Nanobody substitutions against Naegleria ergosterol biosynthetic protein 28

The target was ergosterol biosynthetic protein 28 from Naegleria, or possibly one domain of it. The site comprised a largely hydrophobic helical surface and the adjoining C-terminal tail.

Target sequence: MVTTTSSLLLNDTYFSYWLTFVALFRGFSIVTGYIRPQIITKNVYSKKKEPLDPLFGRMFANWTGGSICACLILALYPQSLPMHYMNLCAFAIALGHALLEFGYFKTMSFVNASPMFFFAGSSLAWVMSRVMSGKLM

Starting nanobody (VHH): EVQLVESGGGLVQAGESLRLSCAASGSISGIIQYGWYRQPPGKQREGVAAILSDGETMYAESVKGRFAISKANAKNTVYLQMNSLRPEDTAVYYCKVRKGLLTYWGQGTQVTVSS

Backbone model:
């Protein structure tokens, strides 16, 4: 039996647990976007002068829902190279959004953007490291 | 960019051996994985074996102990030695390489194992 590298970054179980945790954390956004949109429109985008319409909360929730699906499918199939590529895109979009809204459009404070920086940034790095390992078929 | 030329397929009887070759040319620096995939009739394409740039190999459970992947670095050629062939090994076999995030496929070679 050929034993693969025991690096924590390549461990499917830890990777799946992390992705499941990230998906559950994102699930909060679905609930808030439809039930309490002011958490998104006012608290997340706290530097926006005019309050965002509640419709934005629902659109944010729908975007997050798509990302959750991609994340959970990868958690169920941690050896799937196509789902790694899908999640590279999804995490890059989330990270890019947070960077732009913090740094360019200035609708988010650092405190508001920091969960996206951490979760999207770390997840992007983990997925990329697994892709670049060459051990996914 | 990367061109893959497969050879070695054919018709054999169960229990016989066959060796597939895949020669890579073009922009071959940065390849992280060479692999063999197969598509059985009426089924989805599946991974068979892979070899990393450092020589580490990986095999599907269904072929462990029967198939061996190797690479001739000077020729940029990977081989799949297929021993103790079974009718269920019948498929179109594809060479695949990964160069960073990019994937390149060969055209495929038919392997048919008759009982």
């Amino acid at each position: 039996m050929v034993t693969t590298t025991s690096s924590l970054l390549l461990n499917d179980t830890y990777f799946s647990y992390w992705l499941t945790f990230v998906a559950l954390f994102r699930g909060f956004s679905i609930v808030t976007g439809y039930i309490r949109p002011q958490i998104i429109t006012k608290n997340v985008y706290s530097k926006k002068k005019e309050p965002l319409d509640p419709l934005f909360g629902r659109m944010f929730a729908n975007w997050t829902g798509g990302s959750i699906c991609a994340c959970l499918i990868l958690a169920l199939y941690p050896q799937s190279l196509p789902m790694h590529y899908m999640n590279l895109c999804a995490f890059a979009i989330a990270l890019g959004h947070a960077l732009l809204e913090f740094g360019y459009f200035k609708t988010m404070s650092f405190v508001n953007a920091s969960p996206m920086f951490f979760f999207a940034g770390s997840s992007l790095a983990w997925v990329m490291s697994r892709v670049m390992s060459g051990k996914l078929m | 960019e990367v061109q893959l030329v497969e050879s070695g397929g054919g018709l054999v009887q169960a229990g016989e051996s066959l060796r597939l070759s895949c020669a890579a040319s073009g922009s071959i620096s940065g390849i992280i994985q060479y692999g063999w995939y197969r598509q059985p009739p009426g089924k989805q394409r599946e991974g068979v074996a892979a070899i990393l740039s450092d020589g580490e190999t990986m095999y599907a459970e269904s072929v462990k102990g029967r198939f061996a992947i190797s690479k001739a670095n000077a020729k940029n050629t990977v081989y799949l030695q297929m021993n103790s062939l079974r009718p269920e090994d019948t498929a179109v076999y594809y060479c695949k390489v990964r160069k960073g995030l990019l994937t390149y496929w060969g055209q495929g070679t038919q392997v048919t194992v008759s009982s």

All structures and changes in binding came from computation, and none was measured. Residues are numbered sequentially along each chain, without an antibody numbering scheme. Every substitution was made in the binder, on the best design so far.

1. With Glu56Asp in CDR2, predicted binding tracked the starting design closely. The shorter acid kept the salt bridge to target Lys135. Binder Leu101 stopped packing against target Tyr85, at no evident cost. The starting design was retained.

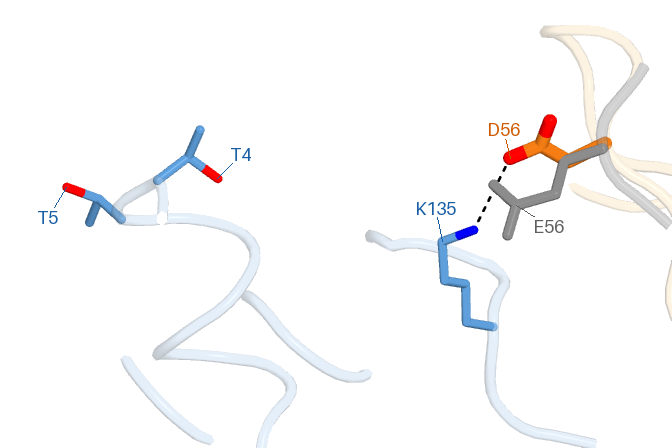
Glu56Asp is shown with target Thr4, Thr5 and Lys135, with the old side chain gray, the new one orange and target residues blue. The close-ups each come from a single predicted structure, whose polar contacts are dashed; the text counts only contacts that most of the models share.

2. Carrying Met58Tyr in CDR2, the binder was predicted to attach far less firmly. Methionine had rested against target Lys135 and Met137, whereas the tyrosine variant could not be placed reliably. A rigid ring may not fit where the flexible chain did.

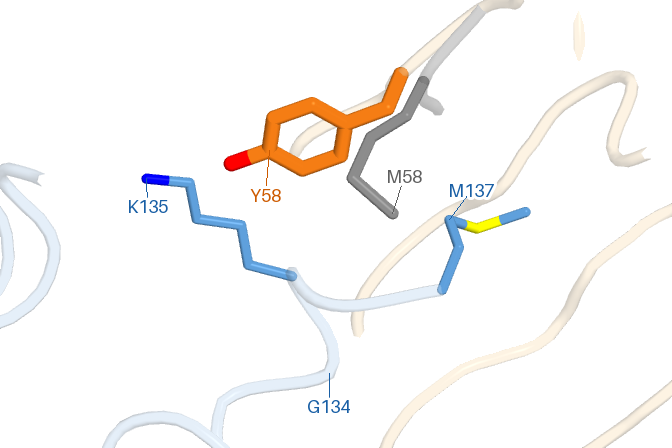
Met58Tyr is shown with target Gly134, Lys135 and Met137.

3. The computed effect of Ala50Pro, in CDR2, was essentially null. Both residues touched target Met137, but the binder shifted. Its Ile51 gained packing against target Lys135 and Met137, and its Ser53 hydrogen-bonded to the backbone of target Ser133, while its Tyr37 and Leu52 lost their packing. Gains and losses may have cancelled, and alanine stayed.

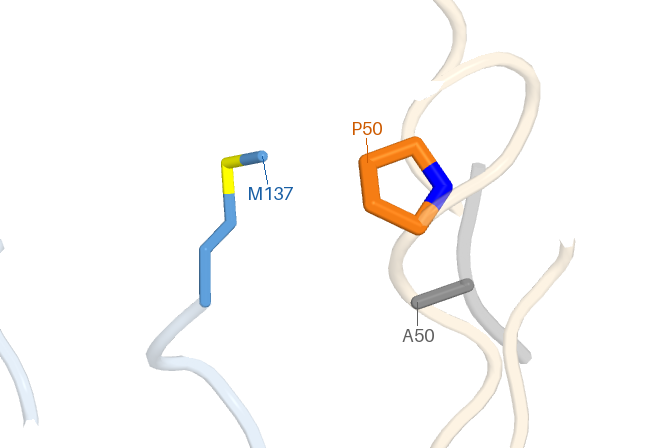
Ala50Pro is shown with target Met137.

4. With Ile32Leu in CDR1, the binder was expected to underperform the starting design. Isoleucine had contacted target Met132 and Gly134, but leucine reached only Met132, suggesting that the position of the branch mattered. Packing between binder Leu101 and target Tyr85 also disappeared, although variant 1 had tolerated that loss.

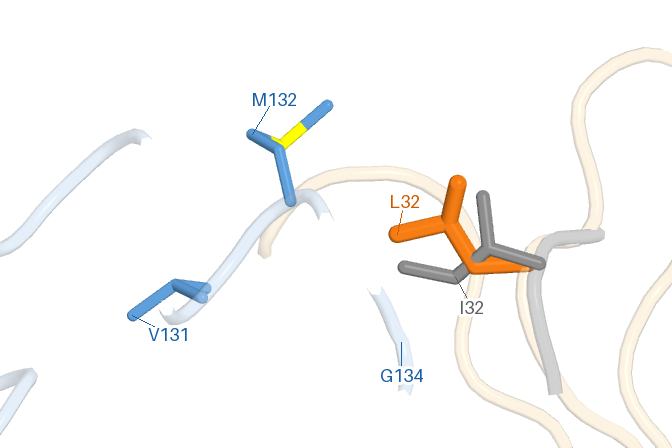
Ile32Leu is shown with target Val131, Met132 and Gly134.

5. Carrying Thr103Gly in CDR3, the binder was predicted to attach more firmly. Threonine had only grazed target Tyr85, and glycine made no lasting contact, but binder Arg98 gained a hydrogen bond to the backbone of target Leu136. The benefit was probably indirect, with glycine's flexibility letting the loop settle differently. This became the best design so far.

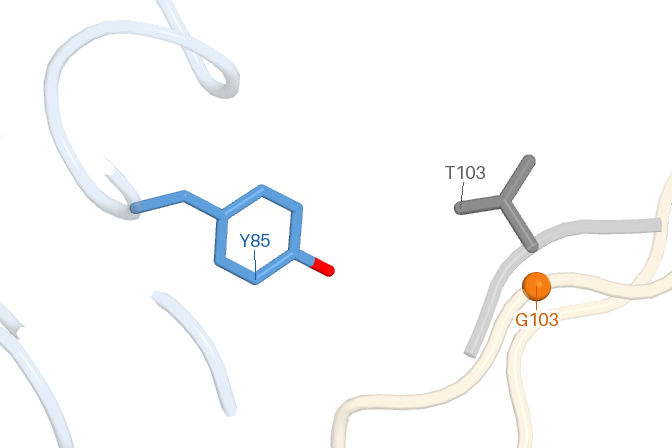
Thr103Gly is shown with target Tyr85.

6. The modelled effect of Gln33Ile, in CDR1, was strongly unfavorable. Glutamine had hydrogen-bonded to the target backbone at Gly134 and Leu136. Isoleucine's hydrocarbon side chain cannot form such bonds, which may explain why no dependable binding arrangement emerged.

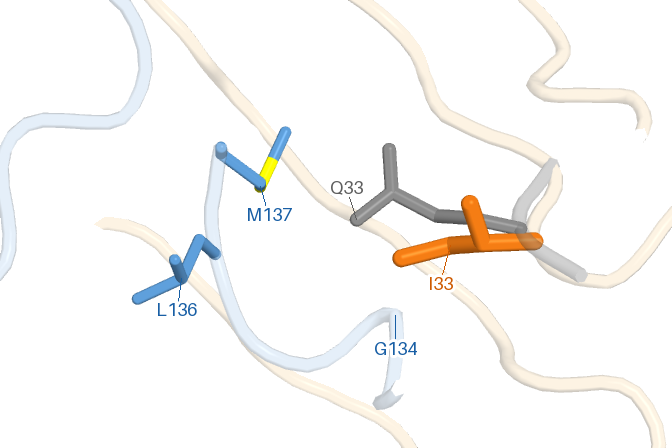
Gln33Ile is laid onto the earlier design's pose beside target Gly134, Leu136 and Met137.

7. With Glu56Asp added to the Gly103 design, predicted binding stayed about level. Either acid again paired with target Lys135, suggesting that charge mattered more than reach. Glutamate was retained.

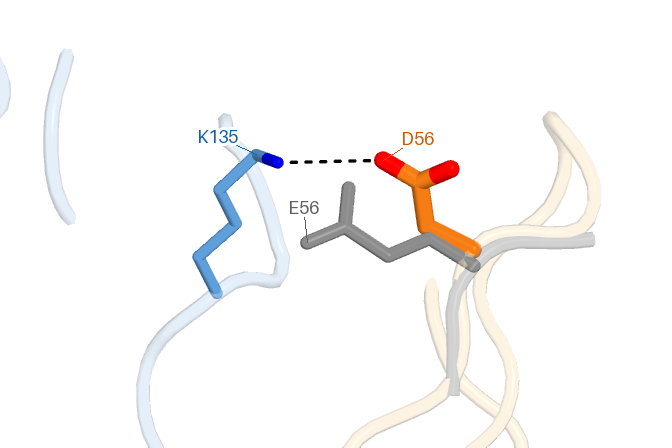
Glu56Asp is shown with target Lys135.

8. Carrying Arg98Pro in CDR3, the binder was expected to hold far less firmly. Arginine had lain against target Leu81 and hydrogen-bonded to the target backbone at Val131 and Leu136. The variant had no trustworthy placement, plausibly because proline lacks both the reach and the hydrogen-bond donors, and also constrains the loop.

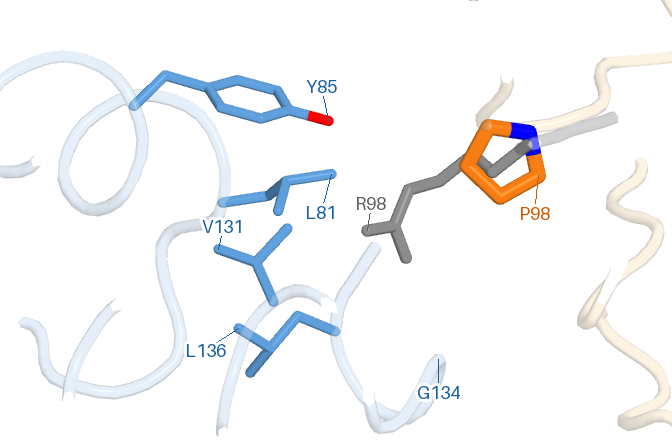
Arg98Pro is laid onto the earlier design's pose beside target Leu81, Val131 and Leu136.

9. The predicted effect of Ile32Val, in CDR1, was strongly unfavorable. Valine keeps isoleucine's branching but is one carbon smaller, and it only brushed target Met132 and Gly134, where isoleucine had packed. Together with variant 4, this suggested a need for both the size and the shape of isoleucine.

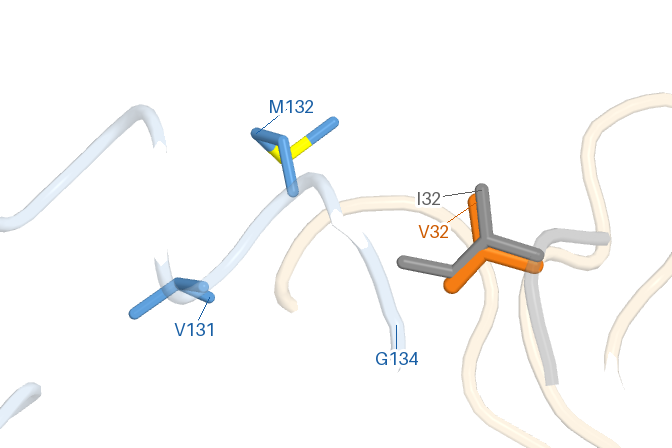
Ile32Val is shown with target Val131, Met132 and Gly134.

10. With Leu52Ala in CDR2, the binder was predicted to outbind the best design so far. Alanine preserved the contacts with target Gly134 and Lys135. Binder Asp54 gained a salt bridge to that lysine, and binder Glu56 and Gln33 gained packing against target Lys135 and Gly134, respectively. Removing bulk probably let the tail approach these neighbors. Ala52 was carried forward with Gly103.

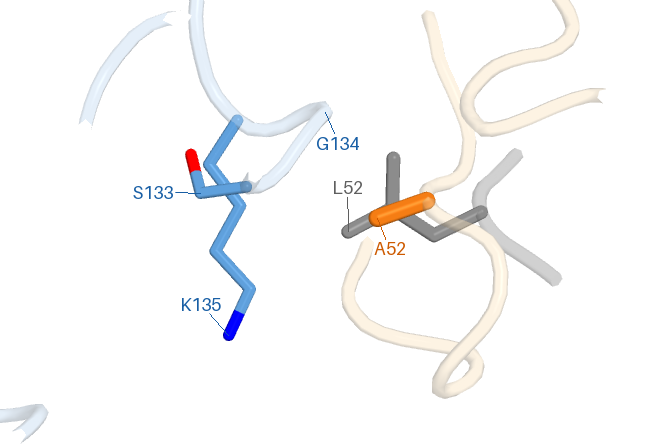
Leu52Ala is shown with target Ser133, Gly134 and Lys135.

11. Carrying Glu56Asp alongside Ala52 and Gly103, the binder was modelled as attaching about equally firmly. Aspartate reproduced both the packing and the salt bridge with target Lys135, and the substitution was not adopted.

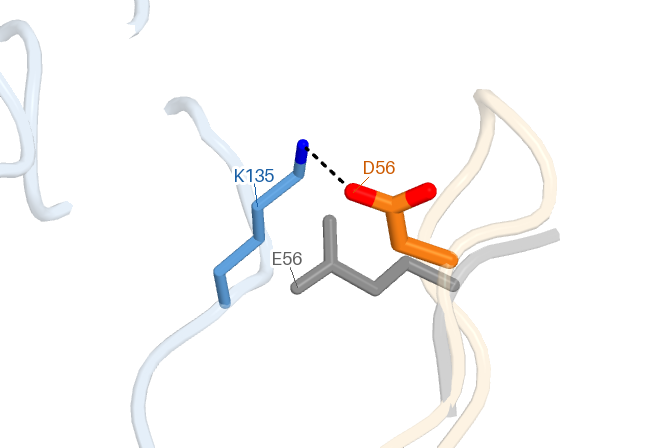
Glu56Asp is shown with target Lys135.

12. The computed effect of Gln33Gly, in CDR1, was strongly unfavorable. Glycine kept no stable target contact, giving up the backbone hydrogen bonds to Gly134 and Leu136 and the packing against Gly134. Since a bulky replacement and a minimal one both fared badly, the missing amide was the likely common cause.

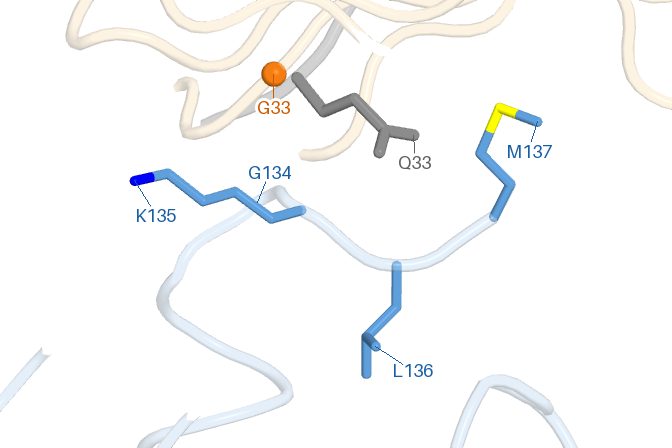
Gln33Gly is shown with target Gly134, Lys135, Leu136 and Met137.

13. With Arg98Lys in CDR3, the binder was expected to underperform the best design so far. Lysine kept the backbone hydrogen bond to target Leu136 but lost the one to Val131 and the packing against Leu81. Binder Leu101 also lost its hydrogen bond and packing with target Tyr85. Positive charge alone apparently could not replace arginine's broad guanidinium group, which can bridge several acceptors.

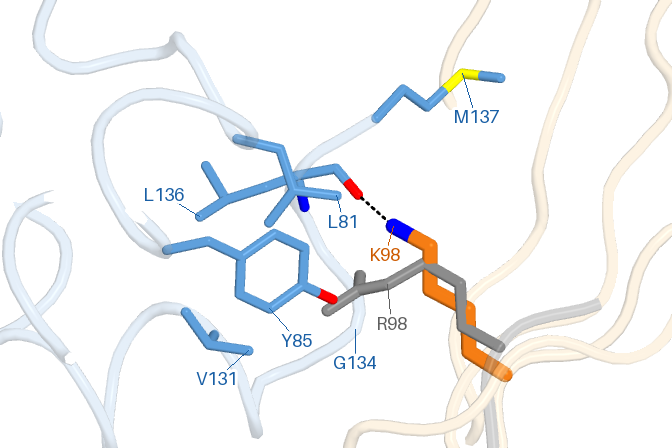
Arg98Lys is shown with target Leu81, Tyr85, Val131 and Leu136.

14. Carrying Leu101His in CDR3, the binder was predicted to attach far less firmly. Leucine had nestled against target Tyr85 and Met128, with a backbone hydrogen bond to Tyr85. Histidine only skimmed that tyrosine, and binder Arg98 lost its bond to target Leu136. The polar ring probably suited this hydrophobic patch poorly.

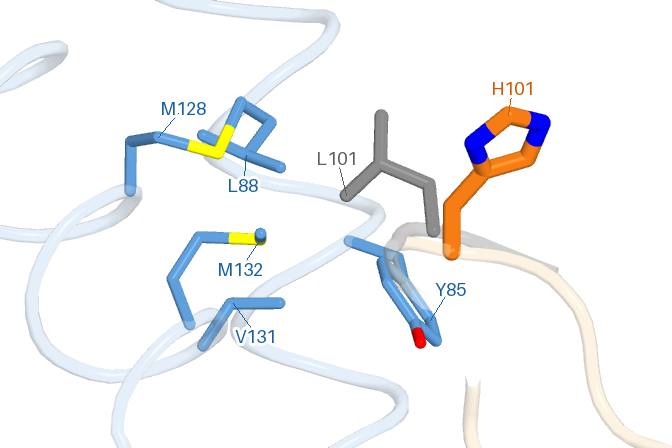
Leu101His is shown with target Tyr85, Leu88 and Met128.

15. The modelled effect of Leu101Pro, in CDR3, was unfavorable. Proline kept the backbone hydrogen bond to target Tyr85 but lost the packing against Tyr85 and Met128. The surviving bond may explain why it cost less than histidine. Leucine stayed.

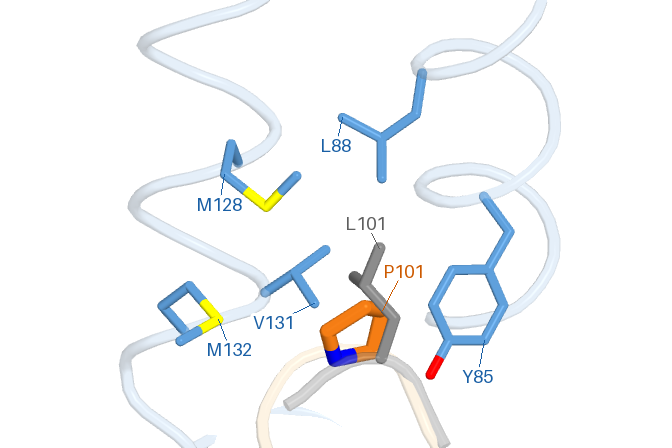
Leu101Pro is shown with target Tyr85, Leu88 and Met128.

The best design overall carried Leu52Ala/Thr103Gly. It was predicted to bind far better than the starting nanobody, with moderate confidence in the modelled interface.

Final sequence: EVQLVESGGGLVQAGESLRLSCAASGSISGIIQYGWYRQPPGKQREGVAAIASDGETMYAESVKGRFAISKANAKNTVYLQMNSLRPEDTAVYYCKVRKGLLGYWGQGTQVTVSS

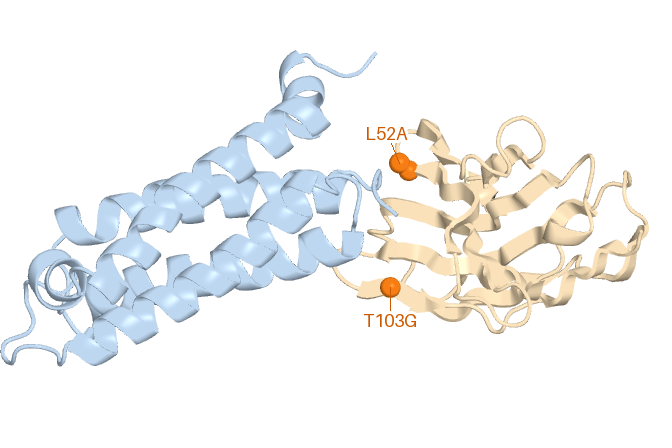
The final complex is shown with the target pale blue, the binder pale orange and the positions changed by Leu52Ala/Thr103Gly as orange spheres.

The predictions favored a binder that gripped the target's backbone in and near the tail, using the amide of Gln33 and the guanidinium of Arg98. They also favored closely fitted aliphatic side chains, with binder Ile32 against target Met132 and Gly134, and binder Leu101 against target Tyr85 and Met128. Target Lys135 was met by binder Asp54, Met58 and either acid at position 56, while target Met137 lay against binder Tyr37 and Ala50.

Small residues were preferred at binder positions 52 and 103, apparently because they let other residues engage. The changes to avoid, as predicted, were removing the amide at 33, replacing Arg98 even with lysine, reshaping or shortening Ile32, and introducing tyrosine at 58 or histidine or proline at 101.